# Tuning an antibody Fv against a Microvirga DUF6894 protein

The target is a DUF6894 domain-containing protein from Microvirga. Its site combines a helical face, bearing acidic and hydrophobic side chains, with neighbouring strands and loops.

Target sequence: MPRLFFHVRFDHHSRSRDELGLDFPDVETACAEAVRAAKDLRDEFVAQGQNLRDYVIEVENVSGELVFRLPFSELFDA

Starting Fv: VH: EVQLQQSGPVLVKPGASVKISCKASGYLFTLLFMHWVRQSNGKSLEWIGRIFPNNGKTSYKHNFKDKASLTVDKSSSTAYMELHSLTSEDSAVYYCARGLLMYWGQGTTLTVSS VL: QAVVTQESALTTSPGETVTLTCRSSTGAVADNYVANWVQEKPDHLFTGLIAGTSKRVPGVPARFSGSLIGDKAALTITGAQTEDEAIYFCALSGKDVDVFGGGTKLTVL

Computed backbone of the complex, before any changes:
Amino acid sequence: MPRLFFHVRFDHHSRSRDELGLDFPDVETACAEAVRAAKDLRDEFVAQGQNLRDYVIEVENVSGELVFRLPFSELFDA
Amino acid sequence: EVQLQQSGPVLVKPGASVKISCKASGYLFTLLFMHWVRQSNGKSLEWIGRIFPNNGKTSYKHNFKDKASLTVDKSSSTAYMELHSLTSEDSAVYYCARGLLMYWGQGTTLTVSS
Amino acid sequence: QAVVTQESALTTSPGETVTLTCRSSTGAVADNYVANWVQEKPDHLFTGLIAGTSKRVPGVPARFSGSLIGDKAALTITGAQTEDEAIYFCALSGKDVDVFGGGTKLTVL
């Protein structure tokens, strides 16, 4: 089961690191969970009057390789 | 599965401070707000505040701004609430709840008694 | 500061449809808030039902639905069951603060 790390990038200069990570059956399952979490976070920030269009979730494996990238802008155009 | 495990019940004297913990598992801790809520004597719920674990930014209900301090430890996926200058009116059950109040901890009973 | 108002009590019967409402003193819920619905059962068991006004929490029975009706948020139970007897809280999430209603005690006879 790959362990994956879900970092949040606010801009080119700053990223909040997920230091613990989570184990998933595969990368596809992890990406689906990242999408769900991002939609829930979107709803909270919208309630707060904030816009997350420039935020990105970056998913890395234990080797630090980027395996999935989810720009929040993709959630607002659906 | 999502779990929020809170620290055990606390009995303290008036004027004390306490720190309640909420250990999160089964979800992406840094991506969702953590809320704190209390229920006194089986009454309605009071929202205390929230913290975004990603950056530590907090918001508090006005009447709790000087009463509560919210923090997180991202490396252990644990949220904390410190309550200050306790009085008997602060005796309640305190809950952590994950974003949009979807998942709740089991509660921490605080009793402030002389 | 907003006051969130819910019915104090409602009574229904098994199989009936019941709607609980949630109103803000500061204006229409649709314009200002995201509504969340939480169920309290005995021994302080809190379970989220509806988040984001209409999104059912995973594992919550399909008979629970959330919506907006006029200026209010609404929780509808279509085909109420005896185990739905509980206290239901509305929480309105706004710009700077979340506010709970007083809760609706639902009795299913």

All structures and outcomes here are computed rather than measured, so they may be mistaken. Numbering runs sequentially along each chain. Binder residues are marked VH or VL, and unmarked residues belong to the target. Each design modifies the best so far, called the reference.

## 1. VH Phe52 to Leu

The VH Phe52 to Leu mutant looks like a step backward in predicted binding. In the reference, this CDR-H2 ring rests on target Leu41 and Phe45. Leucine may cover that hydrophobic patch less well, though the variant cannot be placed reliably.

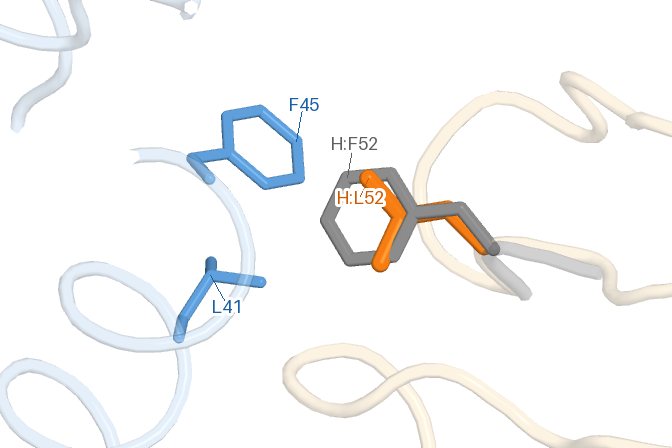
VH Phe52 to Leu, with the old side chain gray, the new one orange, and target Leu41 and Phe45 blue. Here and below, any dashes link polar atoms that lie close in one sampled model; the text goes by what most predictions agree on, which may be fewer bonds.

## 2. VH Leu31 to Phe, VH Met102 to His

VH Leu31 to Phe plus VH Met102 to His versus the reference: predicted advantage to the reference. The leucine sits against Ala37 and Ile57, while the methionine grazes Asp40. The new arrangement is uncertain, and neither change can be blamed alone.

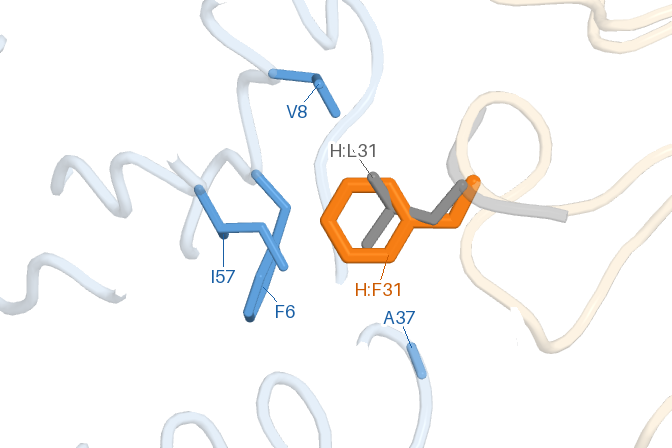
VH Leu31 to Phe beside target Ala37 and Ile57.

## 3. VH Leu28 to Phe

With VH Leu28 changed to Phe, the interface is expected to weaken. This CDR-H1 leucine lies against Phe6 and Glu33. A ring may fit poorly there, but no dependable structure shows how.

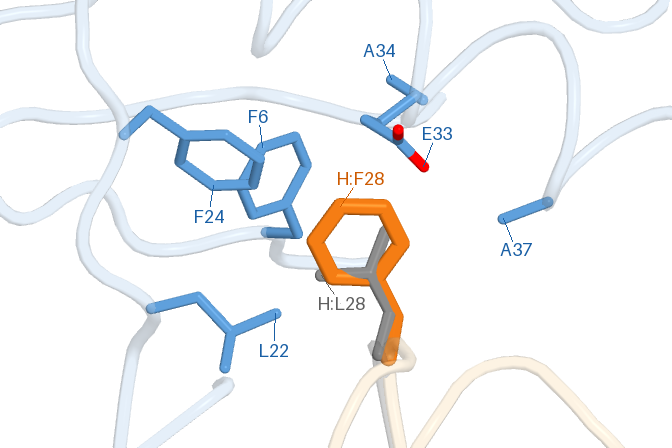
VH Leu28 to Phe near target Phe6 and Glu33.

## 4. VH Leu31 to Val

The VH Leu31 to Val change badly hurts predicted binding. Valine is shorter and branches nearer the backbone, so it may miss leucine's partners, Ala37 and Ile57. Its own contacts remain unresolved.

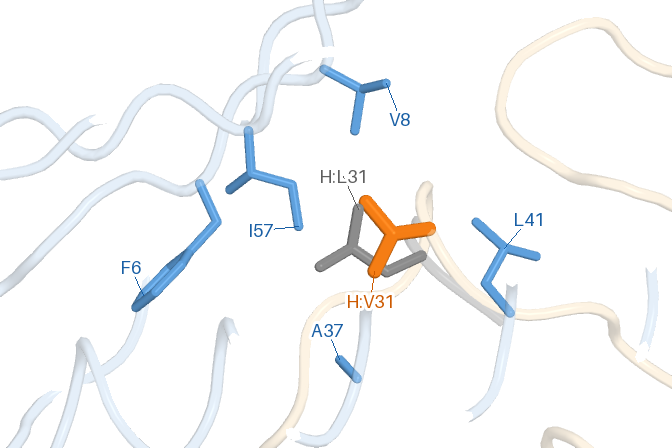
VH Leu31 to Val near target Ala37 and Ile57.

## 5. VH Leu32 to Gln

If VH Leu32 becomes Gln, binding is predicted to rise sharply. Leucine presses against charged Asp40, whereas glutamine hydrogen-bonds to the Ala37 backbone. An amide probably suits this polar spot better than a hydrocarbon. This design becomes the reference, carrying VH Gln32 forward.

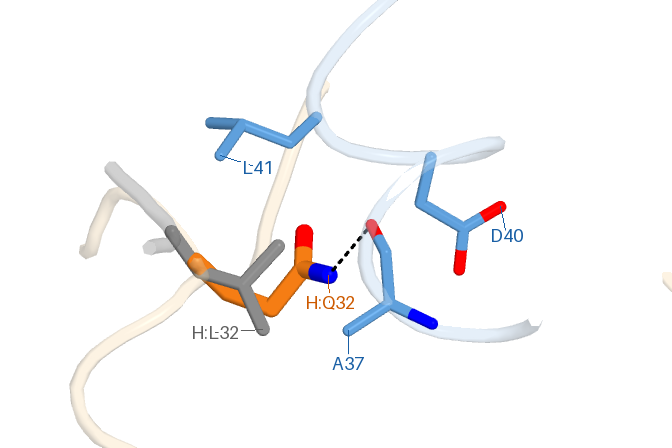
VH Leu32 to Gln beside target Ala37 and Asp40.

## 6. VH Leu28 to Ile, VH Met102 to Arg

Honestly, VH Leu28 to Ile with VH Met102 to Arg looks like a wash in the prediction. Isoleucine keeps Phe6 and Glu33 but exchanges Phe24 and Ala37, which leucine touches in the current reference, for Leu22. Arginine lies against Asp40 as methionine does and adds a salt bridge, while VL Lys55 loses its bridge to that acid. Neither change is kept.

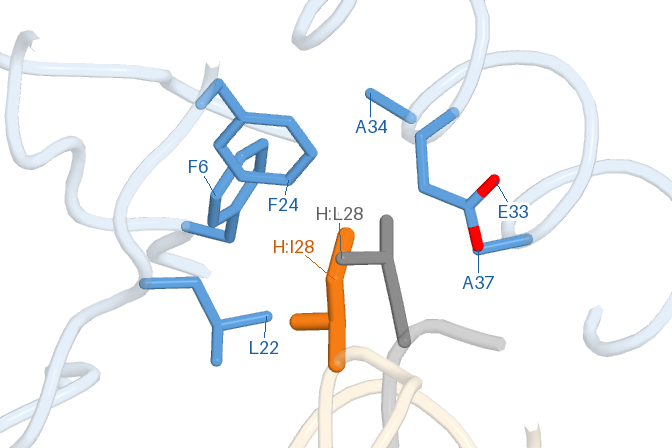
VH Leu28 to Ile among target Phe6, Leu22, Phe24 and Glu33.

## 7. VH Leu28 to Glu, VH Leu100 to Phe

VH Leu28 to Glu plus VH Leu100 to Phe versus the reference: a large predicted advantage to the reference. Glutamate brings charge into a mostly hydrophobic patch beside acidic Glu33. Phenylalanine enlarges a residue that touches Asp43 and Glu44 and bonds to the latter through its backbone. Either could be disruptive, and no trustworthy placement emerges.

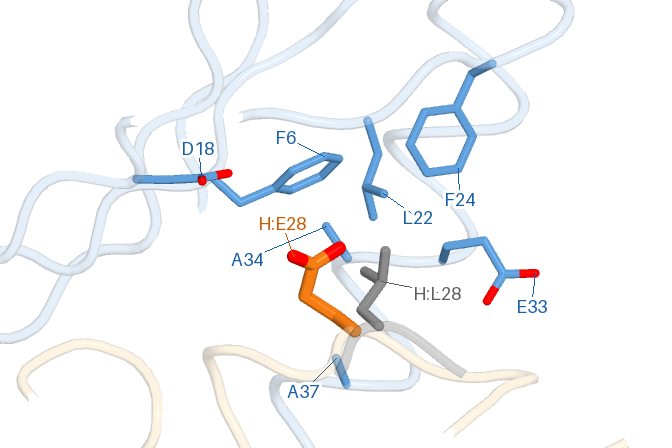
VH Leu28 to Glu, overlaid on the earlier pose, near target Phe6, Phe24 and Glu33.

## 8. VH Arg50 to Tyr, VL Gly94 to Asn

Under VH Arg50 to Tyr and VL Gly94 to Asn, the modelled interface becomes much weaker. Tyrosine meets Gln48 as arginine does, and VL position 94 still only brushes Ala47 and Gln48. These contacts do not explain the loss.

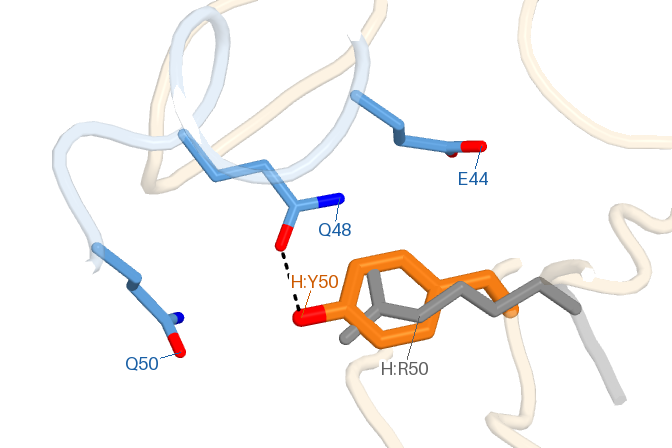
VH Arg50 to Tyr beside target Glu44 and Gln48.

## 9. VH Leu31 to Gly, VL Lys55 to His

Changing VH Leu31 to Gly and VL Lys55 to His greatly hurts computed binding. Leucine's packing against Phe6 and Ala37 disappears, as do lysine's salt bridges to Asp40 and Asp43. Perhaps for lack of these anchors, the Fv sits differently, with glycine skimming Ala32 and histidine meeting Val27, Asn61 and Val67.

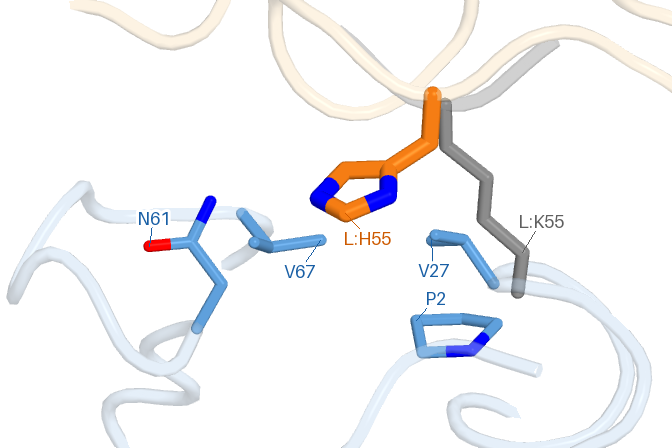
VL Lys55 to His near target Val27, Asn61 and Val67, with the old binder overlaid on the new pose.

## 10. VH Asn54 to Glu, VH Leu100 to Asn

If VH Asn54 becomes Glu and VH Leu100 becomes Asn, predicted binding drops steeply. VH Asn54 hydrogen-bonds to Ser16 and the Phe6 backbone, whereas glutamate merely touches Phe10 and Ser16. VH Asn100 stays against Glu44 but loses the backbone bond to it and the Asp43 contact. Both changes may contribute.

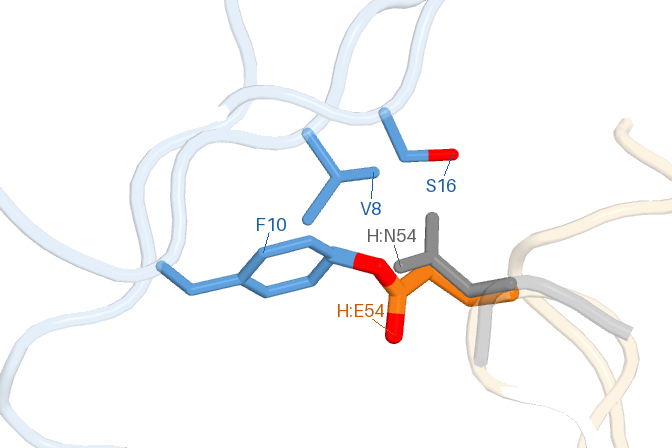
VH Asn54 to Glu near target Phe10 and Ser16, with the old binder overlaid on the new pose.

## 11. VH Leu28 to Tyr

The VH Leu28 to Tyr mutant looks like a big step backward in the prediction. Tyrosine retains Phe6 and Phe24 and reaches Leu22, but leaves helical Glu33 and Ala37. Together with design 3, this suggests that rings fit poorly here.

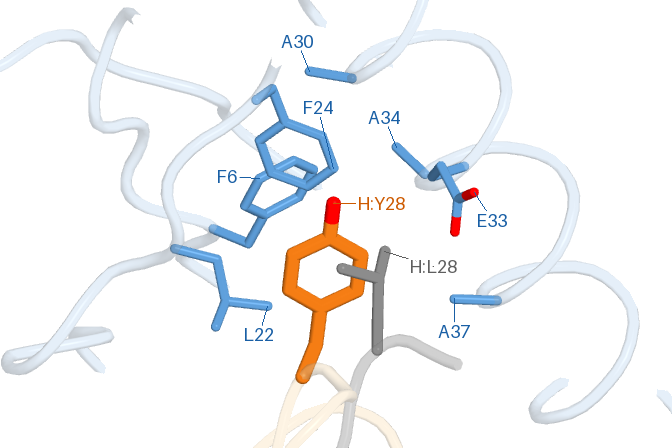
VH Leu28 to Tyr among target Phe6, Leu22 and Phe24.

## 12. VH Leu28 to Ile

VH Leu28 to Ile alone versus the reference: predicted advantage to the reference. Isoleucine again holds Phe6 and Glu33 but loses Phe24 and Ala37, so shape seems to matter even at equal size. The tie in design 6 therefore suggests that VH Arg102 offsets this cost.

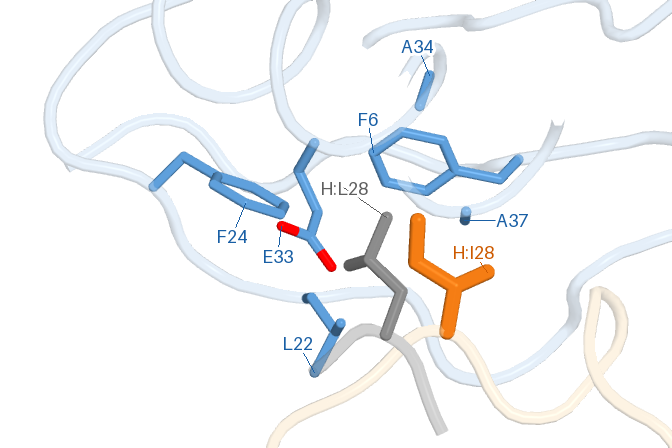
VH Leu28 to Ile beside target Phe6, Phe24, Glu33 and Ala37.

## 13. VH Leu31 to Phe, VH Asn54 to Asp

Under VH Leu31 to Phe and VH Asn54 to Asp, the interface is expected to weaken greatly. The ring contacts Val8 and Ile57 in place of Phe6 and Ala37. Aspartate touches Phe10 without asparagine's hydrogen bonds. This design cannot separate the effects.

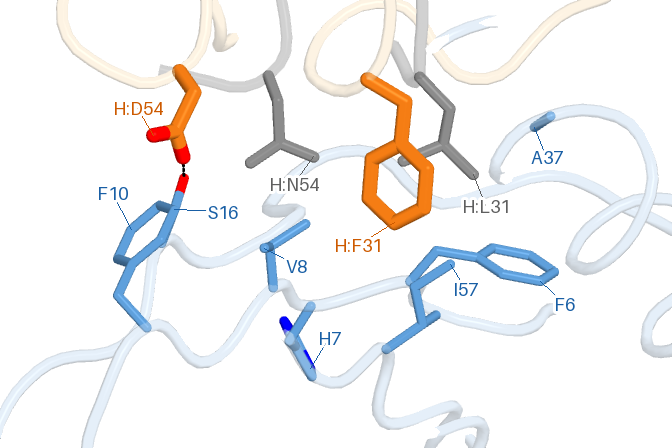
VH Leu31 to Phe and VH Asn54 to Asp near target Val8, Phe10 and Ile57.

## 14. VH Phe52 to Tyr, VH Asn54 to Gly

Changing VH Phe52 to Tyr and VH Asn54 to Gly severely hurts predicted binding. Tyrosine adds a hydroxyl near Leu41 and Phe45, and glycine removes the amide at the position bonding to Phe6 and Ser16. The variant's placement is too uncertain to show which matters.

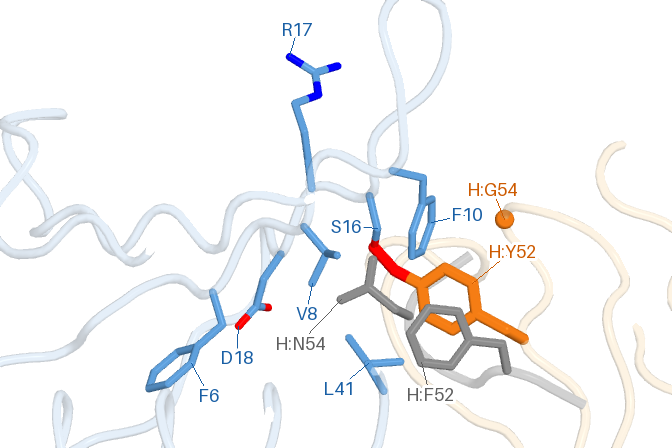
VH Phe52 to Tyr and VH Asn54 to Gly near target Phe6, Ser16 and Leu41.

## 15. VH Asn54 to Asp

If VH Asn54 alone becomes Asp, computed binding falls sharply. Aspartate still bonds to Ser16 and touches Val8 and Phe10, but the Phe6 backbone bond is gone. The likely reason is that a carboxylate, unlike an amide, cannot donate a hydrogen bond.

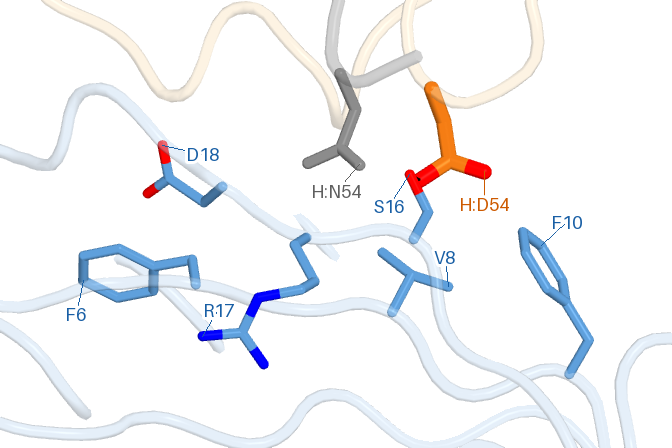
VH Asn54 to Asp beside target Phe6, Val8, Phe10 and Ser16.

## 16. VH Phe52 to Tyr

Honestly, VH Phe52 to Tyr looks like a major setback for predicted binding. Both rings lie against Leu41 and Phe45, so the contacts offer no clear explanation. Burying an unpaired hydroxyl is one possible cost.

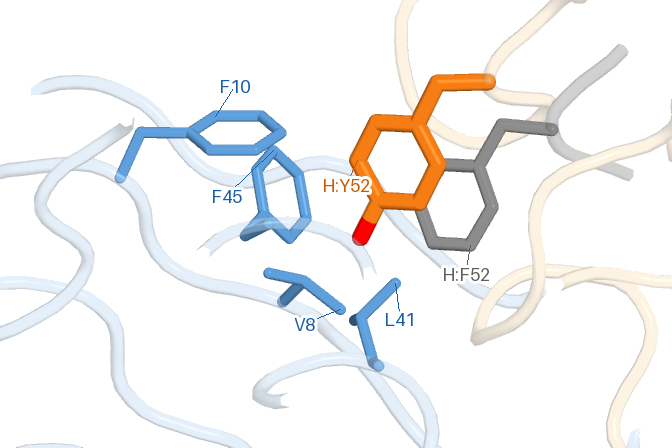
VH Phe52 to Tyr beside target Leu41 and Phe45.

## 17. VH Gln32 to Phe

VH Gln32 to Phe versus the reference: a wide predicted advantage to the reference. Phenylalanine covers Ala37 and Asp40 but forfeits the bond to the Ala37 backbone. As with leucine, packing apparently cannot replace that polar link.

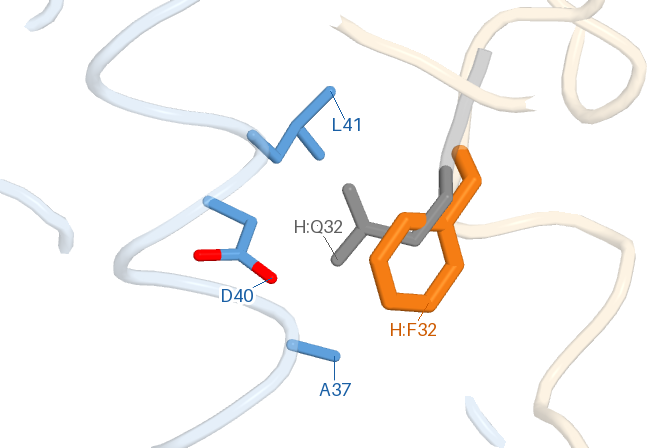
VH Gln32 to Phe beside target Ala37 and Asp40.

## 18. VH Asn54 to His, VH Met102 to Arg

Under VH Asn54 to His and VH Met102 to Arg, the modelled interface becomes much stronger. Histidine preserves the bonds to Ser16 and the Phe6 backbone while extending its packing to His7, Val8, Arg17 and Asp18. Where methionine simply touches Asp40, arginine forms salt bridges with Asp40 and Asp43, and VL Lys55 trades its Asp40 bridge for Asp77. Neither change is tested alone, so the credit goes to the pair, and both are kept.

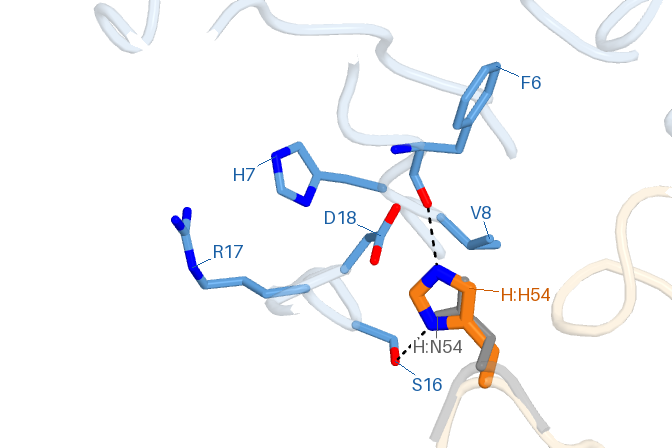
VH Asn54 to His among target Phe6, His7, Val8, Ser16, Arg17 and Asp18.

## What this target wants

Design 18 is the best overall, predicted to bind far better than the start. It carries VH Leu32 to Gln, VH Asn54 to His and VH Met102 to Arg.

Final Fv: VH: EVQLQQSGPVLVKPGASVKISCKASGYLFTLQFMHWVRQSNGKSLEWIGRIFPHNGKTSYKHNFKDKASLTVDKSSSTAYMELHSLTSEDSAVYYCARGLLRYWGQGTTLTVSS VL: QAVVTQESALTTSPGETVTLTCRSSTGAVADNYVANWVQEKPDHLFTGLIAGTSKRVPGVPARFSGSLIGDKAALTITGAQTEDEAIYFCALSGKDVDVFGGGTKLTVL

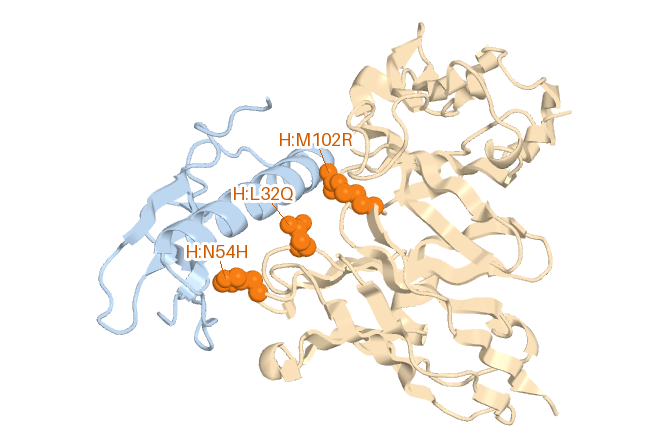
The final complex, with the target pale blue, the binder pale orange and the changed side chains as orange spheres.

At the hydrophobic patches, the predictions favor particular shapes: VH Leu28 and VH Leu31 against Phe6 and Ala37, and VH Phe52 against Leu41 and Phe45. Where target backbone is within reach, they favor side chains able to donate hydrogen bonds, with Gln at VH 32 and Asn or, alongside VH Arg102, His at VH 54.

Around Asp40 and Asp43 they favor positive charge, supplied by VH Arg98, VH Arg102 and VL Lys55. VH Phe33, VH His35 and VH Leu100 hold Glu44, though no design isolates their contributions.

The predictions argue against rings or isoleucine at VH 28, shorter side chains at VH 31, hydrophobic ones at VH 32, leucine or tyrosine at VH 52, and acids at VH 54.